The target is a bacterial DUF3052 domain-containing protein, or possibly one domain of it. The site spans strands and adjoining loops, with hydrophobic side chains beside two acidic ones. The binder is a 122-residue nanobody.

Target sequence: MIVLFVTERHGLQARLDEVRRGMAQDGGFWVAWPKRASKVPTDITDDVVREVALPSGLVDNKVCAIDEIWSGLRLVIRRENRRPAE

Starting nanobody: QVQLQESGGGLVQPGGSLRLSCAASGFTFDFFSESWVRQAPGEGREWVSRIYPPIGITYYADSVKGRFTIARDNVKNTLYLLMDSLKSDDTAVYYCARSVFDFEKAKPKTYWGQGTQVTVSS

Modelled complex:
Amino acid sequence: MIVLFVTERHGLQARLDEVRRGMAQDGGFWVAWPKRASKVPTDITDDVVREVALPSGLVDNKVCAIDEIWSGLRLVIRRENRRPAE
Amino acid sequence: QVQLQESGGGLVQPGGSLRLSCAASGFTFDFFSESWVRQAPGEGREWVSRIYPPIGITYYADSVKGRFTIARDNVKNTLYLLMDSLKSDDTAVYYCARSVFDFEKAKPKTYWGQGTQVTVSS
């Protein structure tokens, strides 16, 4: 299981692309960023993570607090063409 | 069996220095943070310092900023606390802790050591 701890938006897409290239089609990984209340400087929010992930074909399927300082978001490969059949 | 074992405590004079160590063994899973927490006689536990090894970010309680340094040796799997300019108020049992996150279940868990006594007395 891979966890990327990030504080800065620049360069994030390249890091996500690298993980995406090595992950299983049904796999996932976590991105962690500081909560606003932690006072750790960051330009990352959950919306920023989602926005940066889309060009890499990644979408979130879980969000949680990791601890009192960090929030986490799980990214998985997007399944755009999947249709409900039955 | 997972284990955290502190060492390096002892008796020192005010203004002195100590280095605490916390050796980790038996962990077969990743962790995201390690901490030093202290407990003075008759008081609750006080968070002292924390490190997030994947990114090297460190935090300190205001009471120890500028005097204590947290560090980690990844090869030895050992956490350190370098304590300088010690004061009588620093007298406590010092515990290390390692926090893991079960990302499949989205649940945290913290493992604690047994503690090492630090006594600052003239």

Numbering runs sequentially along each chain, not by an antibody scheme. All structures and binding outcomes here are computed predictions, not measurements.

At the start, the binder's CDR1 and CDR2 loops meet the target around Phe5 and Ile66 to Trp70, while CDR3 reaches target Met1, Val3, Trp30, Cys64 and Ile66. Each variant is made from, and compared with, the template: the best design so far.

## Variant 1: Y52R

Binder Tyr52, in CDR2, hydrogen-bonds to target Asp67 and rests against Ile69 and Trp70. Is Y52R neutral for binding?

No, it is predicted to be detrimental, and the template stays. No reliable pose emerges, so contacts cannot explain why.

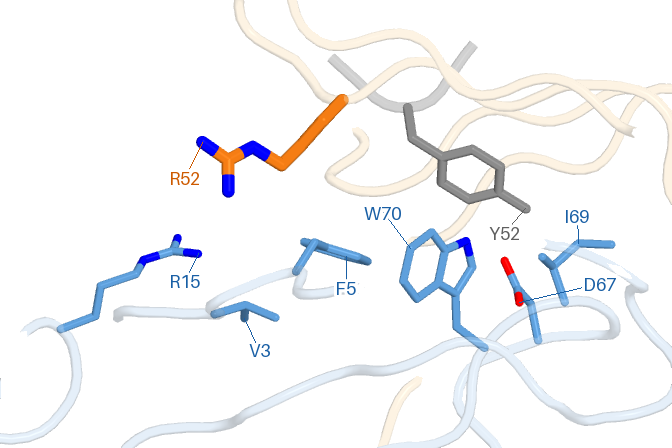
Y52R near target Asp67, Ile69 and Trp70, with the old side chain gray, the new one orange and target residues blue. These views use one predicted model apiece and draw its polar contacts as dashes; only those that persist from model to model count as bonds in the text.

## Variant 2: F31Y/Y59F

Binder Phe31, in CDR1, has no lasting contact, while Tyr59, in CDR2, touches target Val40 and Ile69. Would F31Y/Y59F make binding worse or better?

Better, by prediction, and this becomes the template. The pose shifts: Tyr31 lies against target Phe5, Ile66, Asp67 and Trp70 and hydrogen-bonds to Asp67, while Phe59 keeps only Ile69. Binder Phe32 leaves target Phe5 and Ile66, and binder Tyr52 gains a hydrogen bond to target Glu68. The new hydroxyl may anchor Tyr31, though neither mutation is tested alone.

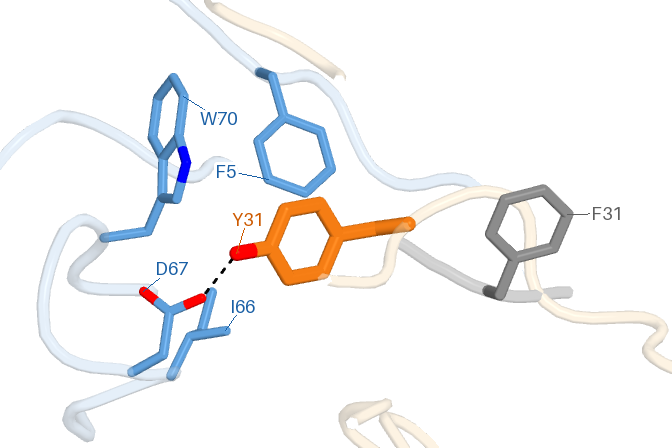
F31Y with target Phe5, Ile66, Asp67 and Trp70.

## Variant 3: I57R/A106V

Binder Ile57, in CDR2, grazes target Val40, and Ala106, in CDR3, touches target Trp30. How does I57R/A106V affect recognition?

Predicted recognition improves, and both mutations are kept. Arg57 hydrogen-bonds to the target backbone at Ser38 and Lys39 and leans on Val40. Val106 reaches target Trp30, Lys62 and Cys64. Either the new bonds or the fuller packing could be responsible.

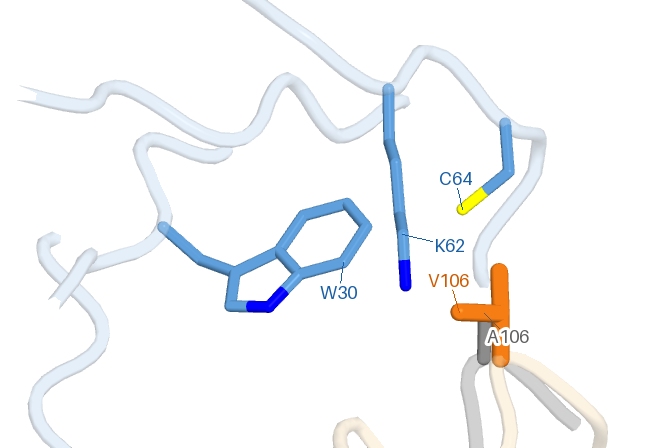
A106V with target Trp30, Lys62 and Cys64.

## Variant 4: P54I

Binder Pro54, in CDR2, makes no consistent contact. Which direction does binding move with P54I?

Sharply upward in the model, so Ile54 joins the template. It sits against target Phe5 and Trp70, probably burying aromatic surface that proline does not reach.

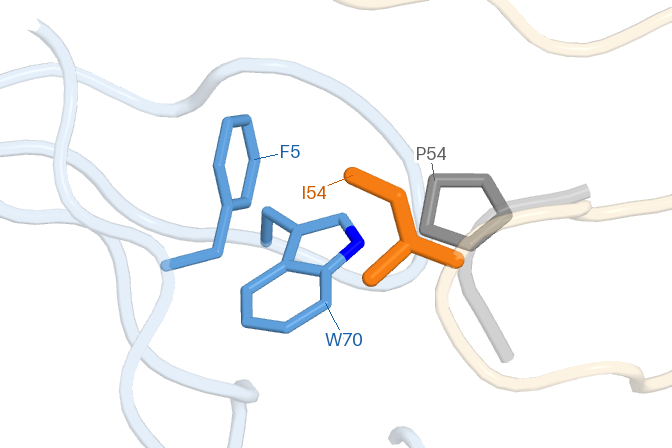
P54I with target Phe5 and Trp70.

## Variant 5: Y52W/F59Y

Binder Tyr52 hydrogen-bonds to target Glu68 and touches Ile69, which binder Phe59 only brushes. What does Y52W/F59Y do to binding?

It greatly impairs predicted binding and is dropped. Trp52 hydrogen-bonds to target Asp67 and touches Glu68 and Ile69, while Tyr59 holds no contact. Binder Tyr31 loses target Phe5, Ile66 and its Asp67 bond, a plausible cost that cannot be assigned to either mutation.

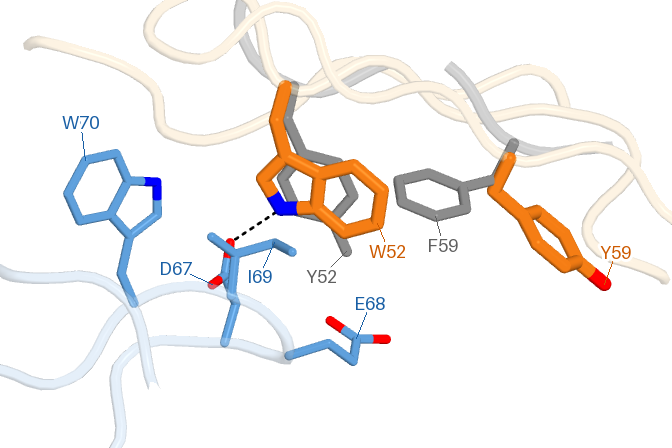
Y52W/F59Y with target Asp67, Glu68, Ile69 and Trp70.

## Variant 6: Y52R

Binder Tyr52 still meets target Glu68 and Ile69. Is Y52R neutral on this template?

No, it is predicted to be highly detrimental and is discarded. Arg52 forms salt bridges with target Asp67 and Glu68, but binder Arg57 loses target Lys39 and Val40. Matching charges apparently cannot replace the aromatic ring.

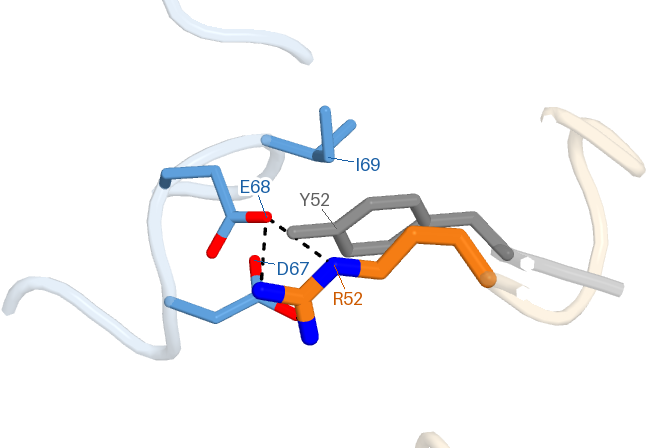
Y52R with target Asp67, Glu68 and Ile69.

## Variant 7: Y31F/R57I

Binder Tyr31 bonds to target Asp67 amid Phe5, Ile66 and Trp70, while binder Arg57 holds target Ser38, Lys39 and Val40. Would Y31F/R57I make binding worse or better?

Far worse, as modelled, so the template stands. Phe31 has no stable contact, and Ile57 keeps only target Val40. Both side chains lose their hydrogen-bonding groups, and either loss may matter.

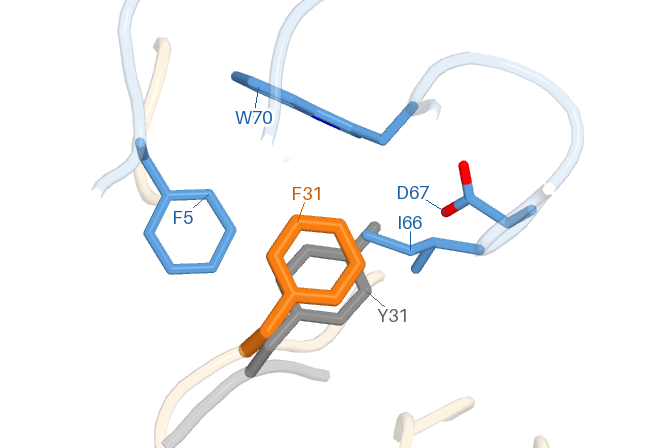
Y31F with target Phe5, Ile66, Asp67 and Trp70.

## Variant 8: Y31W/R50N

Binder Tyr31 occupies the patch around target Asp67, while Arg50, in CDR2, grazes target Glu68. How does Y31W/R50N affect recognition?

Predicted recognition suffers badly, and neither mutation is kept. Trp31 merely brushes target Phe5, Asn50 has no lasting partner, and binder Arg57 loses its backbone bonds. Tryptophan may be too bulky here, though R50N could contribute.

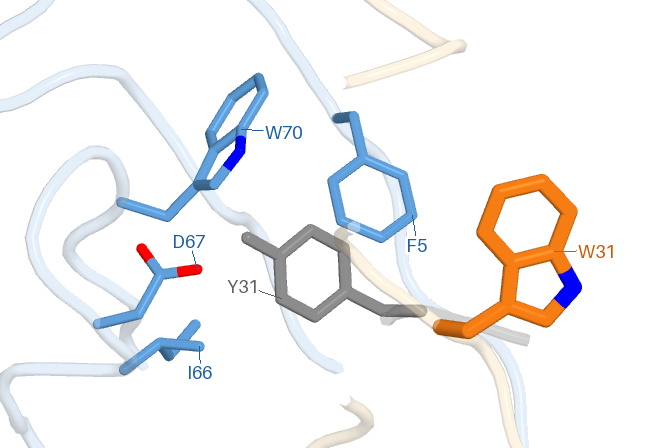
Y31W with target Phe5, Ile66, Asp67 and Trp70.

## Variant 9: Y31F/I54G/R57I

Binder Tyr31 and Ile54 share target Phe5 and Trp70, and binder Arg57 holds target Ser38 to Val40. Which way does binding move with Y31F/I54G/R57I?

Steeply downward, by prediction, leaving the template unchanged. In a shifted pose, Phe31 and Gly54 make no consistent contact, and Ile57 touches target Trp70. The loss of both packing and hydrogen bonds is the likely cause.

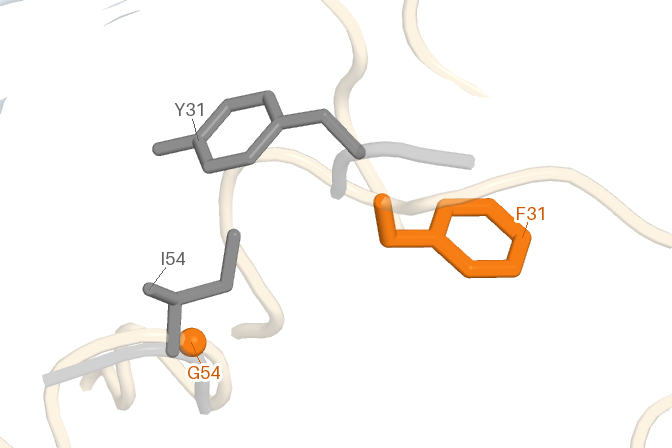
Y31F and I54G, with the old binder laid onto the new pose and no target residue close enough to draw.

## Variant 10: I55H

Binder Ile55, in CDR2, nestles among target Val40, Ile69 and Trp70. What does I55H do to binding?

It severely impairs computed binding, so Ile55 stays. There is no dependable pose to inspect, but a polar ring probably suits these hydrophobic neighbours poorly.

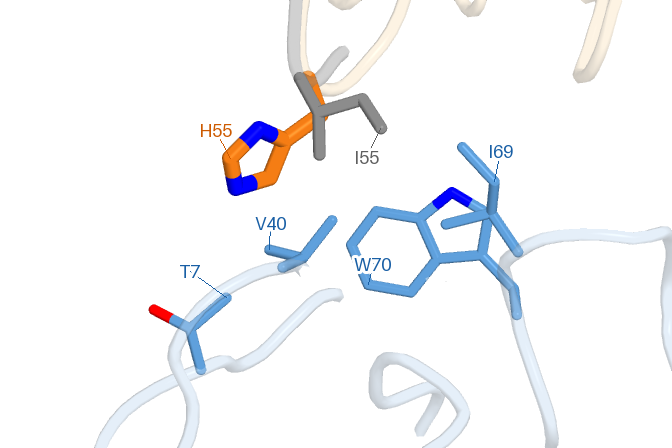
I55H with target Thr7, Val40, Ile69 and Trp70.

## Variant 11: F29S/Y52W/P53V

Binder Phe29 (CDR1) and Pro53 (CDR2) lack stable contacts, while Tyr52 meets target Glu68 and Ile69. Is F29S/Y52W/P53V neutral?

No, it is predicted to be beneficial and becomes the template. Trp52 lies against target Glu68 and Ile69, while Ser29 and Val53 remain without partners. Binder Tyr31 gains a hydrogen bond to target Trp70 and binder Phe103 reaches target Met1, although binder Arg57 loses target Lys39 and Val40. Since Trp52 also appears in variant 5, context seems important: removing proline may let the loop accommodate it.

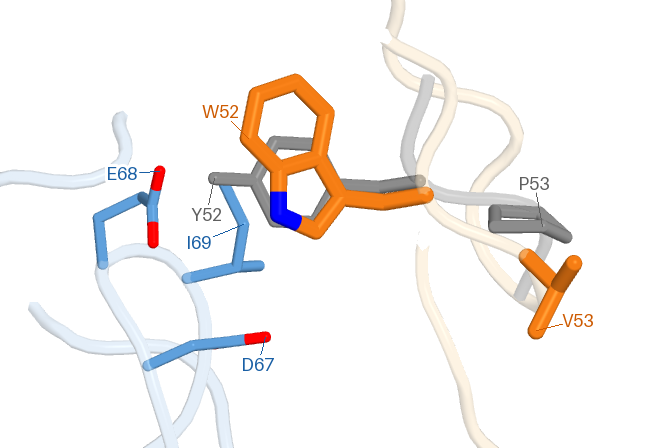
Y52W and P53V with target Asp67, Glu68 and Ile69.

## Variant 12: I54V/F101W

Binder Ile54 touches target Phe5, and Phe101, in CDR3, covers target Cys64 and Ile66. Would I54V/F101W make binding worse or better?

Much worse, by prediction, and the pair is dropped. Val54 touches target Trp70 instead, while Trp101 keeps the same partners. Binder Tyr31 loses target Ile66 and its Trp70 bond, suggesting that the size changes disturb nearby packing.

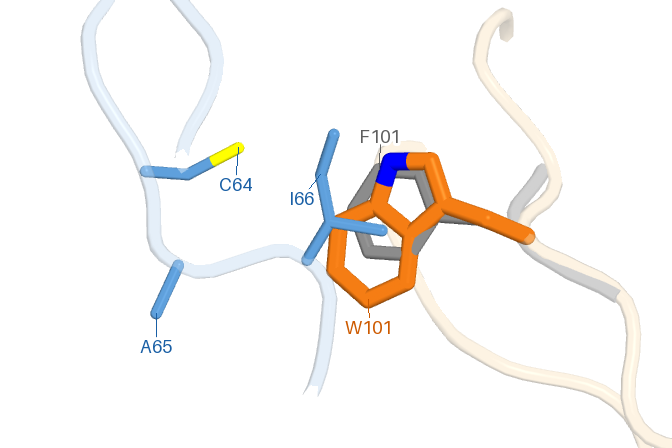
F101W with target Cys64, Ala65 and Ile66.

## Variant 13: R57E/E104I/V106A

Binder Arg57 bonds to target Ser38 and touches Ile69. In CDR3, Glu104 grazes target Met1, and Val106 meets target Trp30 and Cys64. How does R57E/E104I/V106A affect recognition?

Modelled recognition suffers greatly, and the template stays. Glu57 keeps only target Ile69, Ile104 still grazes target Met1, and Ala106 touches only target Lys62. The lost bond, thinner packing and added negative charge near an acidic loop could each contribute.

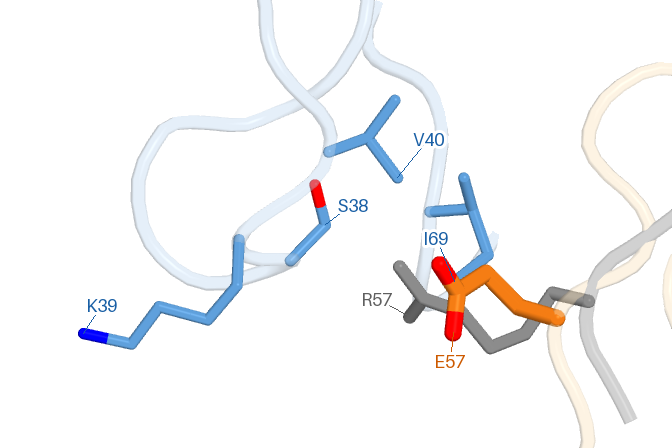
R57E with target Ser38, Lys39, Val40 and Ile69.

## Variant 14: I54L/F101Q

Binder Ile54 rests on target Phe5, and binder Phe101 on target Cys64 and Ile66. Which direction does binding move with I54L/F101Q?

Far downward in the prediction, so neither is kept. The pose is uncertain, but polar glutamine may suit the hydrophobic patch poorly, or leucine may fit less well.

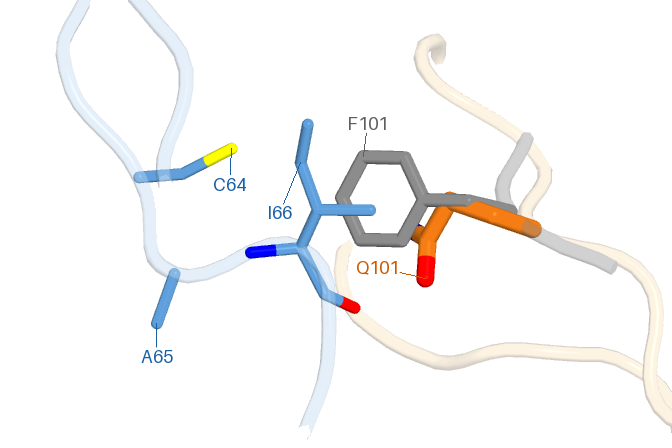
F101Q with target Cys64, Ala65 and Ile66.

## Variant 15: W52M/I55F

Binder Trp52 touches target Glu68 and Ile69, and binder Ile55 meets target Val40, Ile69 and Trp70. What does W52M/I55F do to binding?

It strongly impairs predicted binding and is discarded. Met52 keeps only target Ile69, while Phe55 trades that residue for target Thr7. Binder Tyr31 loses its bond to target Trp70, so the reshaped CDR2 may unsettle its neighbours.

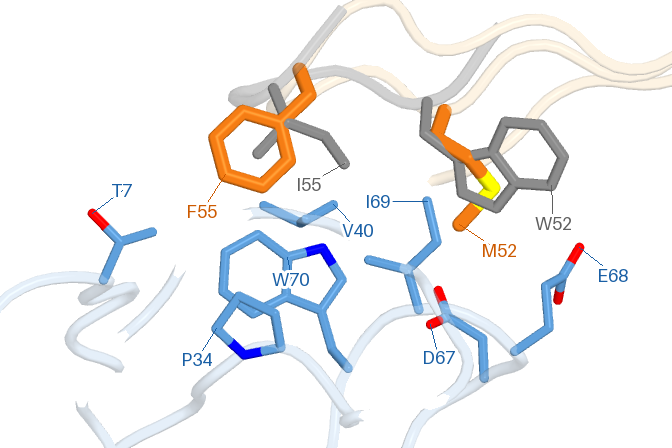
W52M/I55F with target residues including Thr7, Val40, Glu68, Ile69 and Trp70.

## Variant 16: V53P/I54P/R57I

Binder Val53 has no regular partner, Ile54 touches target Phe5, and Arg57 meets target Ser38 and Ile69. Is V53P/I54P/R57I neutral?

No, restoring these starting residues is predicted to be very detrimental, and the template holds. Neither proline makes lasting contact, and Ile57 touches target Val40 without a backbone bond. Variant 4 suggests that losing Ile54 explains part of the drop.

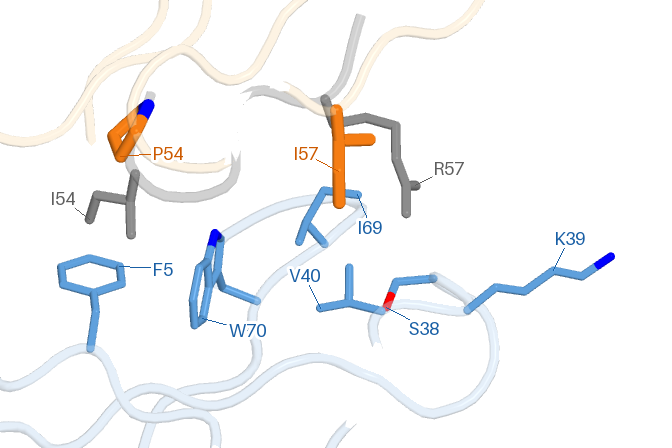
I54P and R57I with target residues including Phe5, Ser38, Val40 and Ile69.

## Variant 17: W52I/F101L

Binder Trp52 lies on target Glu68 and Ile69, and binder Phe101 on target Cys64 and Ile66. Would W52I/F101L make binding worse or better?

Far worse, as computed, and neither is kept. No trustworthy pose shows why, though smaller aliphatic side chains may cover less surface than the rings.

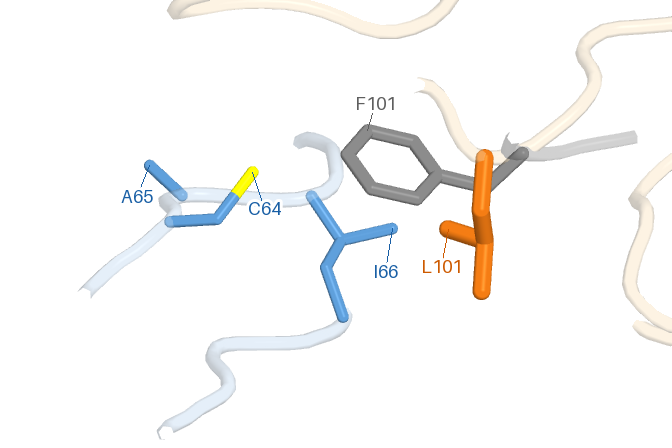
F101L with target Cys64, Ala65 and Ile66.

## What this target wants

The best design is variant 11, predicted to bind far better than the start. It carries F29S/F31Y/Y52W/P53V/P54I/I57R/Y59F/A106V.

Final sequence: QVQLQESGGGLVQPGGSLRLSCAASGFTSDYFSESWVRQAPGEGREWVSRIWVIIGRTFYADSVKGRFTIARDNVKNTLYLLMDSLKSDDTAVYYCARSVFDFEKVKPKTYWGQGTQVTVSS

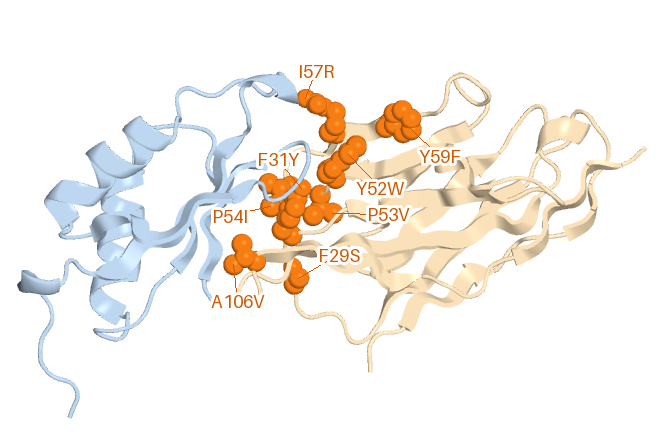
The final complex, with the target pale blue, the binder pale orange and side chains that differ from the start as orange spheres.

The predictions favor close hydrophobic packing secured by hydrogen bonds. In CDR1, they favor tyrosine at 31, which covers target Phe5 and Ile66 while bonding to Asp67 and Trp70.

In CDR2, they favor isoleucine at 54 against target Phe5, the only gain traced to a single mutation, and isoleucine at 55 among target Val40, Ile69 and Trp70. An aromatic ring at 52 suits target Glu68 and Ile69. Binder Arg57 reaches the target backbone at Ser38, and binder Arg50 forms a salt bridge with target Glu68.

In CDR3, the favored design places Phe101 on target Cys64 and Ile66, Phe103 on target Met1, Val3, Trp30 and Ile66, and Val106 on target Trp30 and Cys64.

The predictions argue most directly against arginine at binder position 52, despite its acidic neighbours, and histidine at 55. They also disfavor replacing binder Tyr31, Ile54, Arg57 or Phe101, even with similar residues where tried, although that evidence comes from combined mutations.